# Fitting a nanobody to a hydrophobic surface with acidic edges

A helical surface that mixes methionine, leucine and aromatic rings with acidic side chains poses a two-part problem: a binder must cover the greasy patches without stranding carboxylates away from water or a polar partner. Here that surface belongs to a winged helix-turn-helix transcriptional regulator from Chloroflexota, and the binder is a 118-residue nanobody.

Target sequence: MEQDLRILEQIERDPDVTQADLAGRLGVAVGSVNWYLKRLINKGYIKVRQMQRRRLRYLITPQGIAEKARLTASFMEVSMRLYRETREAAKQYLTEIRQAGYGEVHVEGDNDLTEVCYLTCLEQDIQVVDIPQSLTPTLRIEGMELHLVWPEEPNKGRATLTCLEATGR

Starting nanobody: QVQLVESGGGLVQPGGSLRLSCAASGFTIFYKLMTWVRQAPGKGPEWIAVIFLDFVLYRTDSTKGRFTISRDNAKNTLYLQMTSLKPEDTALYYCAKFGPNLGSKGYRGPGTQVTVSS

Folding the sequences together gives this model.
Amino acid sequence: MEQDLRILEQIERDPDVTQADLAGRLGVAVGSVNWYLKRLINKGYIKVRQMQRRRLRYLITPQGIAEKARLTASFMEVSMRLYRETREAAKQYLTEIRQAGYGEVHVEGDNDLTEVCYLTCLEQDIQVVDIPQSLTPTLRIEGMELHLVWPEEPNKGRATLTCLEATGR
Amino acid sequence: QVQLVESGGGLVQPGGSLRLSCAASGFTIFYKLMTWVRQAPGKGPEWIAVIFLDFVLYRTDSTKGRFTISRDNAKNTLYLQMTSLKPEDTALYYCAKFGPNLGSKGYRGPGTQVTVSS
Repeated sequence: MEQDLRILEQIERDPDVTQADLAGRLGVAVGSVNWYLKRLINKGYIKVRQMQRRRLRYLITPQGIAEKARLTASFMEVSMRLYRETREAAKQYLTEIRQAGYGEVHVEGDNDLTEVCYLTCLEQDIQVVDIPQSLTPTLRIEGMELHLVWPEEPNKGRATLTCLEATGR
Repeated sequence: QVQLVESGGGLVQPGGSLRLSCAASGFTIFYKLMTWVRQAPGKGPEWIAVIFLDFVLYRTDSTKGRFTISRDNAKNTLYLQMTSLKPEDTALYYCAKFGPNLGSKGYRGPGTQVTVSS
């Protein structure tokens, strides 16, 4: 779904783009781009025109423009819901961290929700450290779940909230 | 290859206005949390504002109401509109992908200097 949106955007902007260029822009293998393009052509969102030997031009269709608009709206809705839910979960954990007397936090993860968690820390004026000390709580993003990991001192009190299930209470 | 290039800085009198631009290539800013950061000599970096999609998610208190972050997705360009400029706004301004690893190479530009002086 996300790749379909990105491909439709690229085709609309640059009808002469090569599959290799698309692969580079999207961060995927060229074979994957070929599969996505075939699917979009079969659905009638893109037409292909052979210009010269080995050169192709891709044209977005009216149905492709409508699908791009639908995918854009869907992406925005889902993304803002996840960001809002992640912020609420992080706020809950940061309240617990402050009430326990900690003044700093480490944020750990490798996706866009990690960035939202970090933004929530900035909003709450808590210091985020790049290298955790032995007494630094960690907010850990694993997939769509946000976890609070306390420093090694206690095995009790470890809490788990999911970004999709967090209530923000 | 990812690249961010800032422009629009310069010398301006207090109370003046400037519009900074950040042209992005190698990635699409629409899908990323994007930010403007400033750094005055001898001081640490300061996050000014964070934008995602068409929503401003964060604004620092010191520039709130005076600075506006925005973007043009067709041009893949990020903007910072600055008004009511003060001498304390003097800094190197750069755009970046927002995240806990600010300062990582490849996702920040070299910056554009803004100097606010009589």

All structures and binding outcomes here are computed predictions, not experimental measurements. Numbering is sequential along each chain and follows no antibody scheme. Each design edits the parent sequence, meaning the best nanobody so far.

## 1. F55I and P100R

In CDR2, F55 rests on target M80; in CDR3, P100 lies against target Y118. Predicted affinity following these edits turns out much higher, and both are carried forward.

I55 has no stable contact in this model. R100 keeps target Y118, hydrogen-bonds to the backbone of V107 and G109, and meets E115 with a salt bridge and a backbone hydrogen bond. Replacing proline, which lacks an amide hydrogen, plausibly helps satisfy that acid, though neither edit is tested alone.

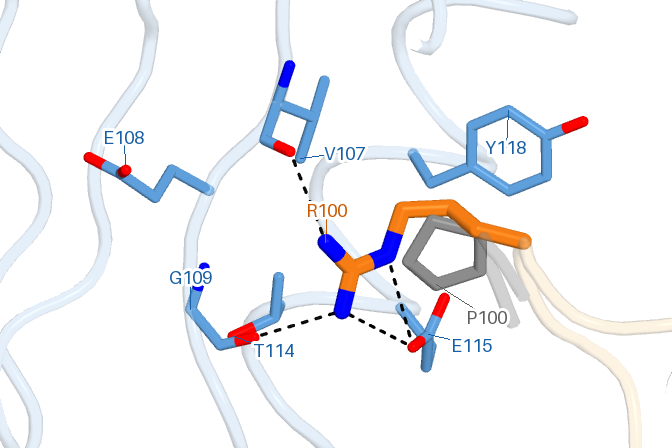
P100R near target V107, G109, E115 and Y118, with the old side chain gray, the new one orange and target residues blue. Only one of the repeated predictions is pictured each time, with dashes for its possible hydrogen bonds; only those that persist from model to model count as bonds in the text.

## 2. F98G, G99L and G106K

In CDR3, F98 covers target E115, Y118, L119 and L122, G99 grazes E115 and Y118, and G106 has no regular partner. The modelled interaction with the target benefits, and this variant becomes the parent sequence.

G98 only brushes target E115, while L99 takes over Y118 and L119 and hydrogen-bonds to E115 through its backbone. K106 stays off the interface. Moving the hydrophobic side chain along by one position may seat the loop better.

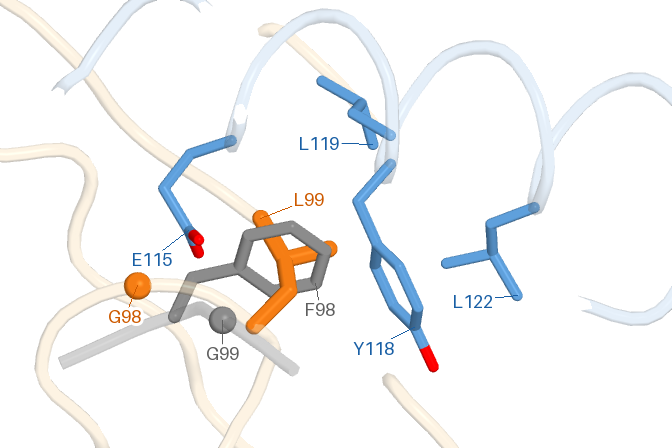
G99L and F98G beside target E115, Y118, L119 and L122.

## 3. Y58F and L99F

Y58 in CDR2 lies across target L119, L122 and E123, and L99 sits on target Y118 and L119. This variant is predicted to perform far worse than the parent sequence and is dropped.

F58 keeps the same partners. F99 retains its backbone bond but loses target L119, and the binder's framework W47 leaves target Y118. The ring may fit less well than leucine, although the missing hydroxyl at 58 could also matter.

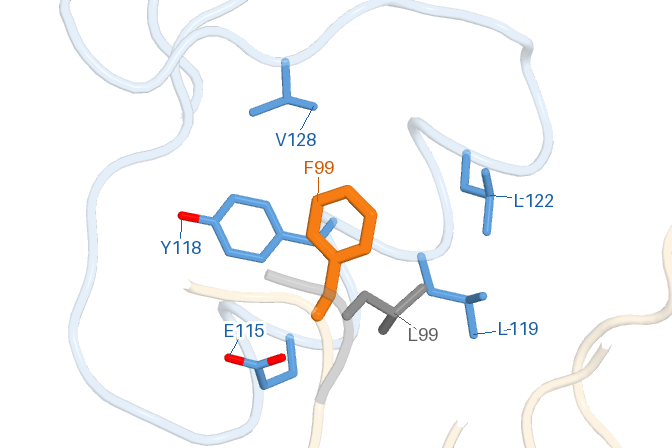
L99F with target E115, Y118, L119 and L122.

## 4. L33I, L57M and L99F

L33 in CDR1 touches target E115, L57 in CDR2 spans target Y83 and L119, and L99 covers target Y118 and L119. Computed affinity turns out much lower, so the parent sequence stands.

I33 and F99 keep their partners, with F99 adding target L122. However, binder M57 and V50 lose L119, W47 loses Y118, and K32 loses its salt bridge to target D112. Both designs containing F99 loosen W47, suggesting that the ring disturbs neighbouring packing.

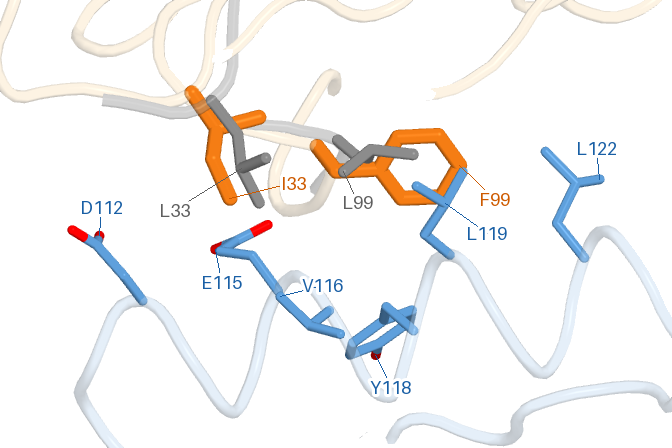
L99F and L33I among target D112, E115, V116, Y118, L119 and L122.

## 5. F30N and L33K

In CDR1, F30 leans on target T72 and M76, and L33 on target E115. The predicted interaction suffers greatly, and neither edit is kept.

The nanobody adopts a different pose, with N30 unengaged and K33 forming salt bridges to target E2 and D112. The new ion pairs apparently cannot replace the lost hydrophobic packing.

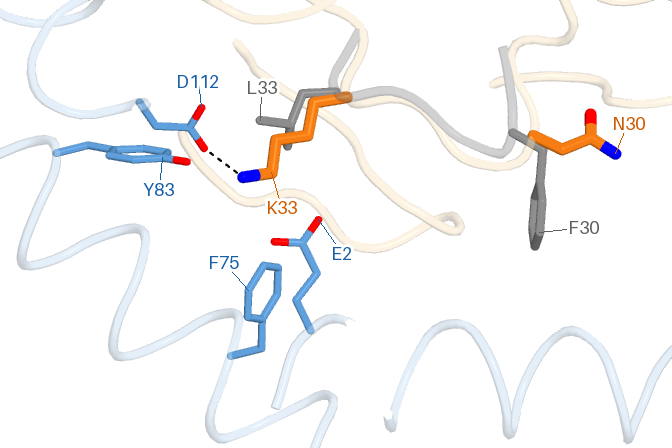
L33K and F30N near target E2, F75, Y83 and D112, with the old binder laid onto the new pose.

## 6. Y31V and R100K

Y31 in CDR1 contacts target L5 and F75 and hydrogen-bonds to E9. R100 engages target V107, G109, E115 and Y118. The variant is expected to perform on par with the parent sequence, which is retained.

V31 meets target M1 and F75. K100 lies along target T114 and Y118, with a backbone bond to E115. The lost side-chain hydrogen bonds and salt bridge seem dispensable, perhaps because water competes for these groups.

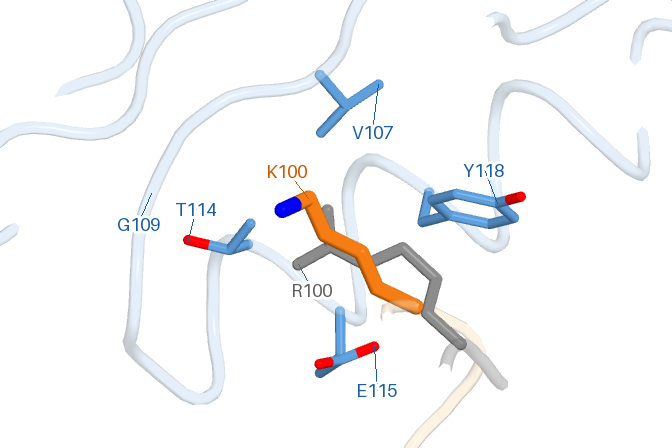
R100K beside target V107, G109, T114, E115 and Y118.

## 7. L57Y and L99H

Both leucines touch target L119, with L57 also reaching Y83 and L99 reaching Y118. Predicted affinity following these edits is much lower, and they are discarded.

The nanobody cannot be placed reliably, so there are no contacts to explain the result. Rigid, more polar rings may suit the surroundings of L119 poorly.

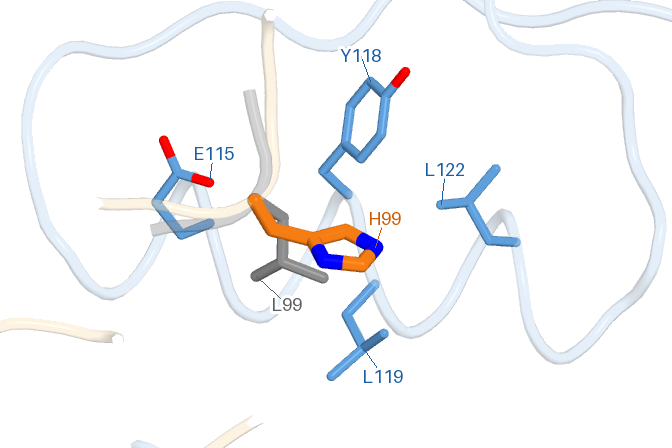
L99H with target E115, Y118, L119 and L122.

## 8. T28D and R100L

T28 in CDR1 skims target E9 and R13, while R100 pairs with target E115 and reaches V107, G109 and Y118. The modelled interaction is essentially unaffected, and the parent sequence stays.

D28 forms a salt bridge with target R13 but approaches the like-charged E9, effects that may cancel. L100 lies against target T114, E115 and Y118 and makes a backbone bond to E115. Position 100 therefore seems not to need a positive charge.

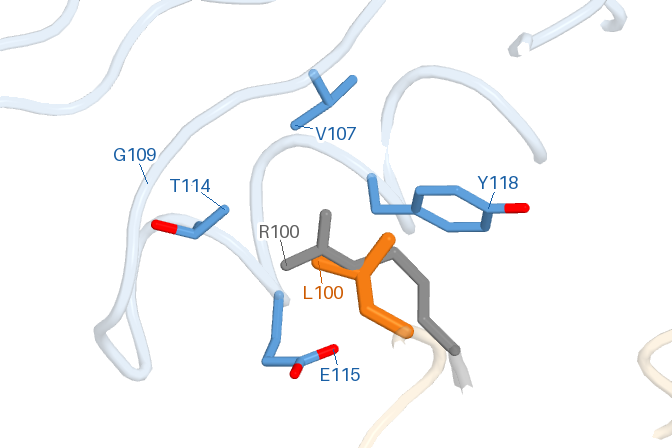
R100L near target V107, G109, T114, E115 and Y118.

## 9. Y31E and L33K

Y31 engages target L5, E9 and F75, and L33 abuts target E115. Against the target, this variant is predicted to fare far worse than the parent sequence and is set aside.

The pose changes: E31 pairs with target R6, while K33 pairs with target D112 and hydrogen-bonds to Y83. Both designs containing K33 shift, hinting that lysine draws the loop toward D112, although it never appears alone.

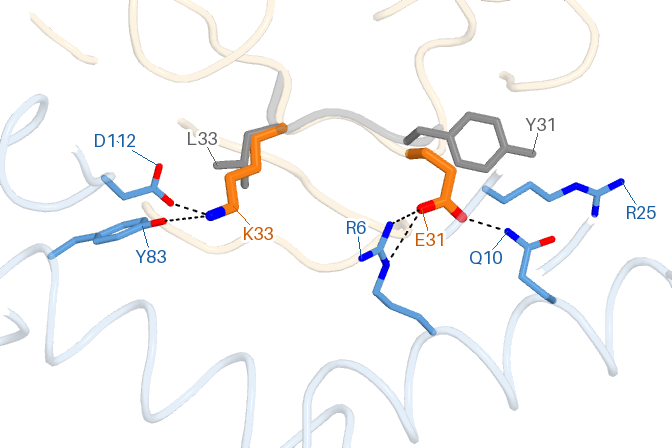
Y31E and L33K near target R6, Y83 and D112, with the old binder superimposed on the new pose.

## 10. Y31R, L33F and Y58W

Y31 meets target L5, E9 and F75; L33 meets target E115; and Y58 meets target L119, L122 and E123. Computed affinity turns out about unchanged, and the edits are not adopted.

R31 keeps target F75 and forms a salt bridge with E9, but sits near the positive R6. F33 spreads over target D112, E115 and V116, W58 loses target L122, and binder T28 gains a hydrogen bond to target R13. Gains and losses may balance, and position 33 appears to tolerate more nonpolar bulk.

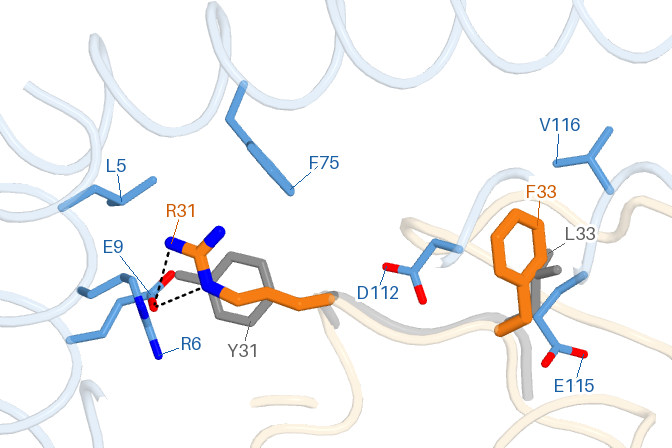
Y31R and L33F with target R6, E9, F75, D112, E115 and V116.

## 11. Y31I, I55V and R100K

Y31 contacts target L5, E9 and F75, I55 now reaches target M80, and R100 contacts target V107, G109, E115 and Y118. The predicted interaction is largely unaffected, leaving the parent sequence in place.

I31 retains only target F75, and V55 falls short of M80. K100 again rests on target T114 and Y118 with a backbone bond to E115. The surrendered contacts probably contribute little.

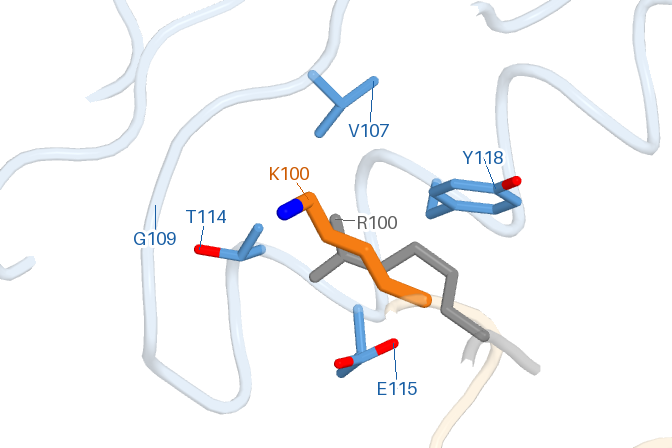
R100K among target V107, G109, T114, E115 and Y118.

## 12. D54G and K105L

Neither D54 in CDR2 nor K105 in CDR3 touches the target consistently. The variant is predicted to perform better than the parent sequence and replaces it.

G54 and L105 also stay off the target. Elsewhere, binder Y31 gains target M1 and F30 loses target T72, which hardly explains the improvement. Glycine might ease the CDR2 turn, or removing an acid might help near an acidic surface.

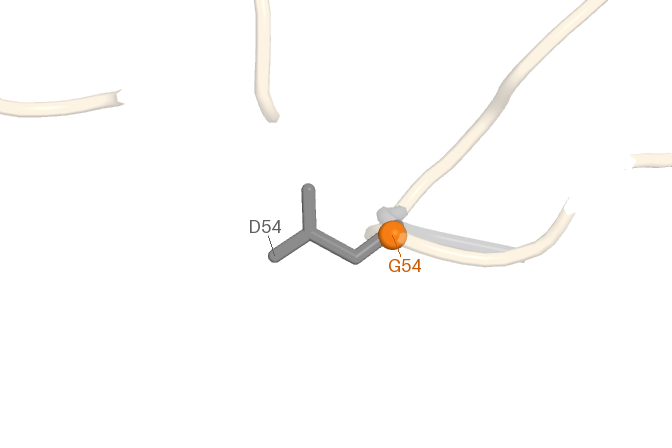
D54G, with no target residue close enough to be drawn.

## 13. F30Y and L57Y

F30 sits on target M76, and L57 on target Y83 and L119. Modelled affinity following these edits turns out much lower, and both are rejected.

The tyrosines keep those partners, and Y57 adds a hydrogen bond to Y83. Binder F52 gains target Y83 and V116, but W47 loses Y118, V50 loses L119 and Y31 loses M1. Extra bulk at 57 may pry its neighbours away, though Y30 could share the cost.

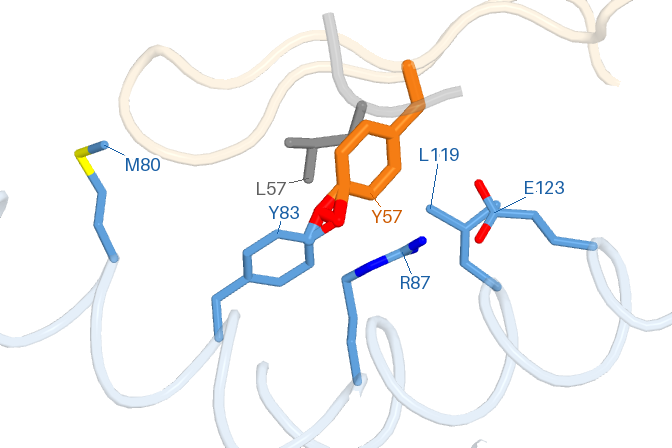
L57Y beside target M80, Y83, R87, L119 and E123.

## 14. I29F and S104N

I29 in CDR1 and S104 in CDR3 have no lasting target contacts. The computed interaction suffers, so the parent sequence is kept.

Neither new residue engages the target, but CDR1 rearranges. Binder F30 trades target M76 for F75, Y31 trades target M1 and E9 for R6, and T28 hydrogen-bonds to R6. The larger side chain at 29 may reshape the loop from within.

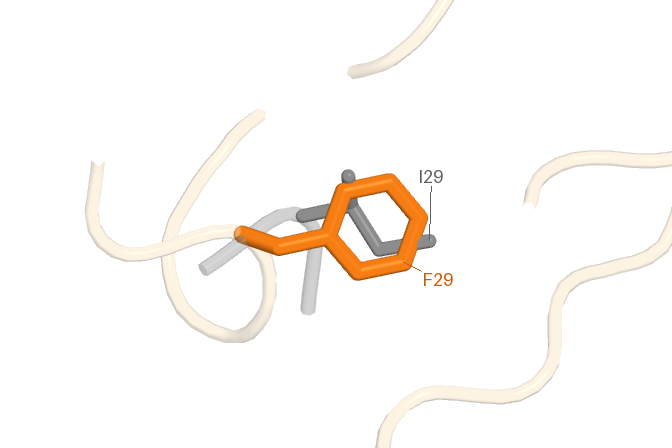
I29F, with the old binder laid onto the new pose and no target residue near enough to draw.

## 15. Y31P, L53Y and R100L

Y31 touches target M1, L5, E9 and F75 and hydrogen-bonds to T72. L53 in CDR2 nestles among target F75, M76 and M80, while R100 engages target G109, T114, E115 and Y118. The variant is predicted to perform far worse than the parent sequence and is not kept.

No dependable pose emerges, so contacts offer no explanation. Since design 8 tolerates R100L, suspicion falls on proline constraining CDR1 or tyrosine crowding a nonpolar patch.

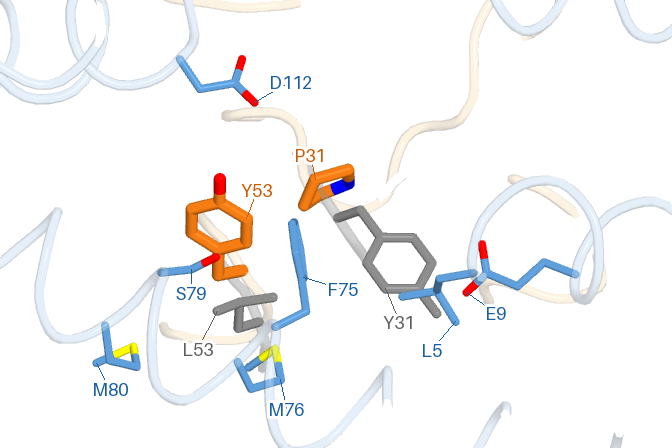
L53Y and Y31P near target L5, E9, F75, M76 and M80.

## What this target wants from a binder

The best overall is design 12, which carries D54G, F55I, F98G, G99L, P100R, K105L and G106K. Its interface is modelled confidently, and its predicted binding is far better than that of the starting nanobody.

Final sequence: QVQLVESGGGLVQPGGSLRLSCAASGFTIFYKLMTWVRQAPGKGPEWIAVIFLGIVLYRTDSTKGRFTISRDNAKNTLYLQMTSLKPEDTALYYCAKGLRNLGSLKYRGPGTQVTVSS

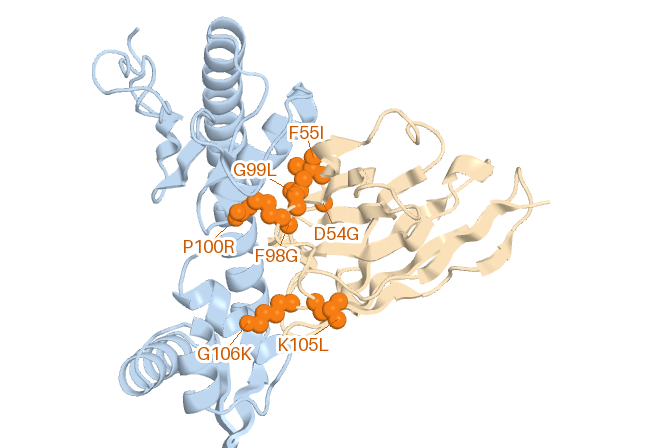
The whole final complex, with the target pale blue, the binder pale orange and side chains that differ from the start as orange spheres.

The predictions favor hydrophobic cover over two patches. Binder F30, Y31, F52 and L53 cover the area around target F75, M76 and M80, while binder W47, V50, L57, Y58 and L99 cover target Y83, Y118, L119 and L122. Leucine is preferred at 53, 57 and 99, phenylalanine at 30, and a nonpolar residue at 33.

At the acidic edge, the favored model offers target E115 backbone hydrogen bonds from binder 99 and 100, and pairs binder K32 with target D112. Arginine, lysine and leucine all serve at 100, while position 31 accepts tyrosine, valine, isoleucine or arginine, each reaching target F75.

The predictions disfavor designs with rings at 57 or 99, lysine at 33, extra bulk at 29 or 53, or proline or glutamate at 31. Because edits always come in groups, these individual preferences remain inferences. Overall, the models favor preserving close nonpolar packing over adding salt bridges.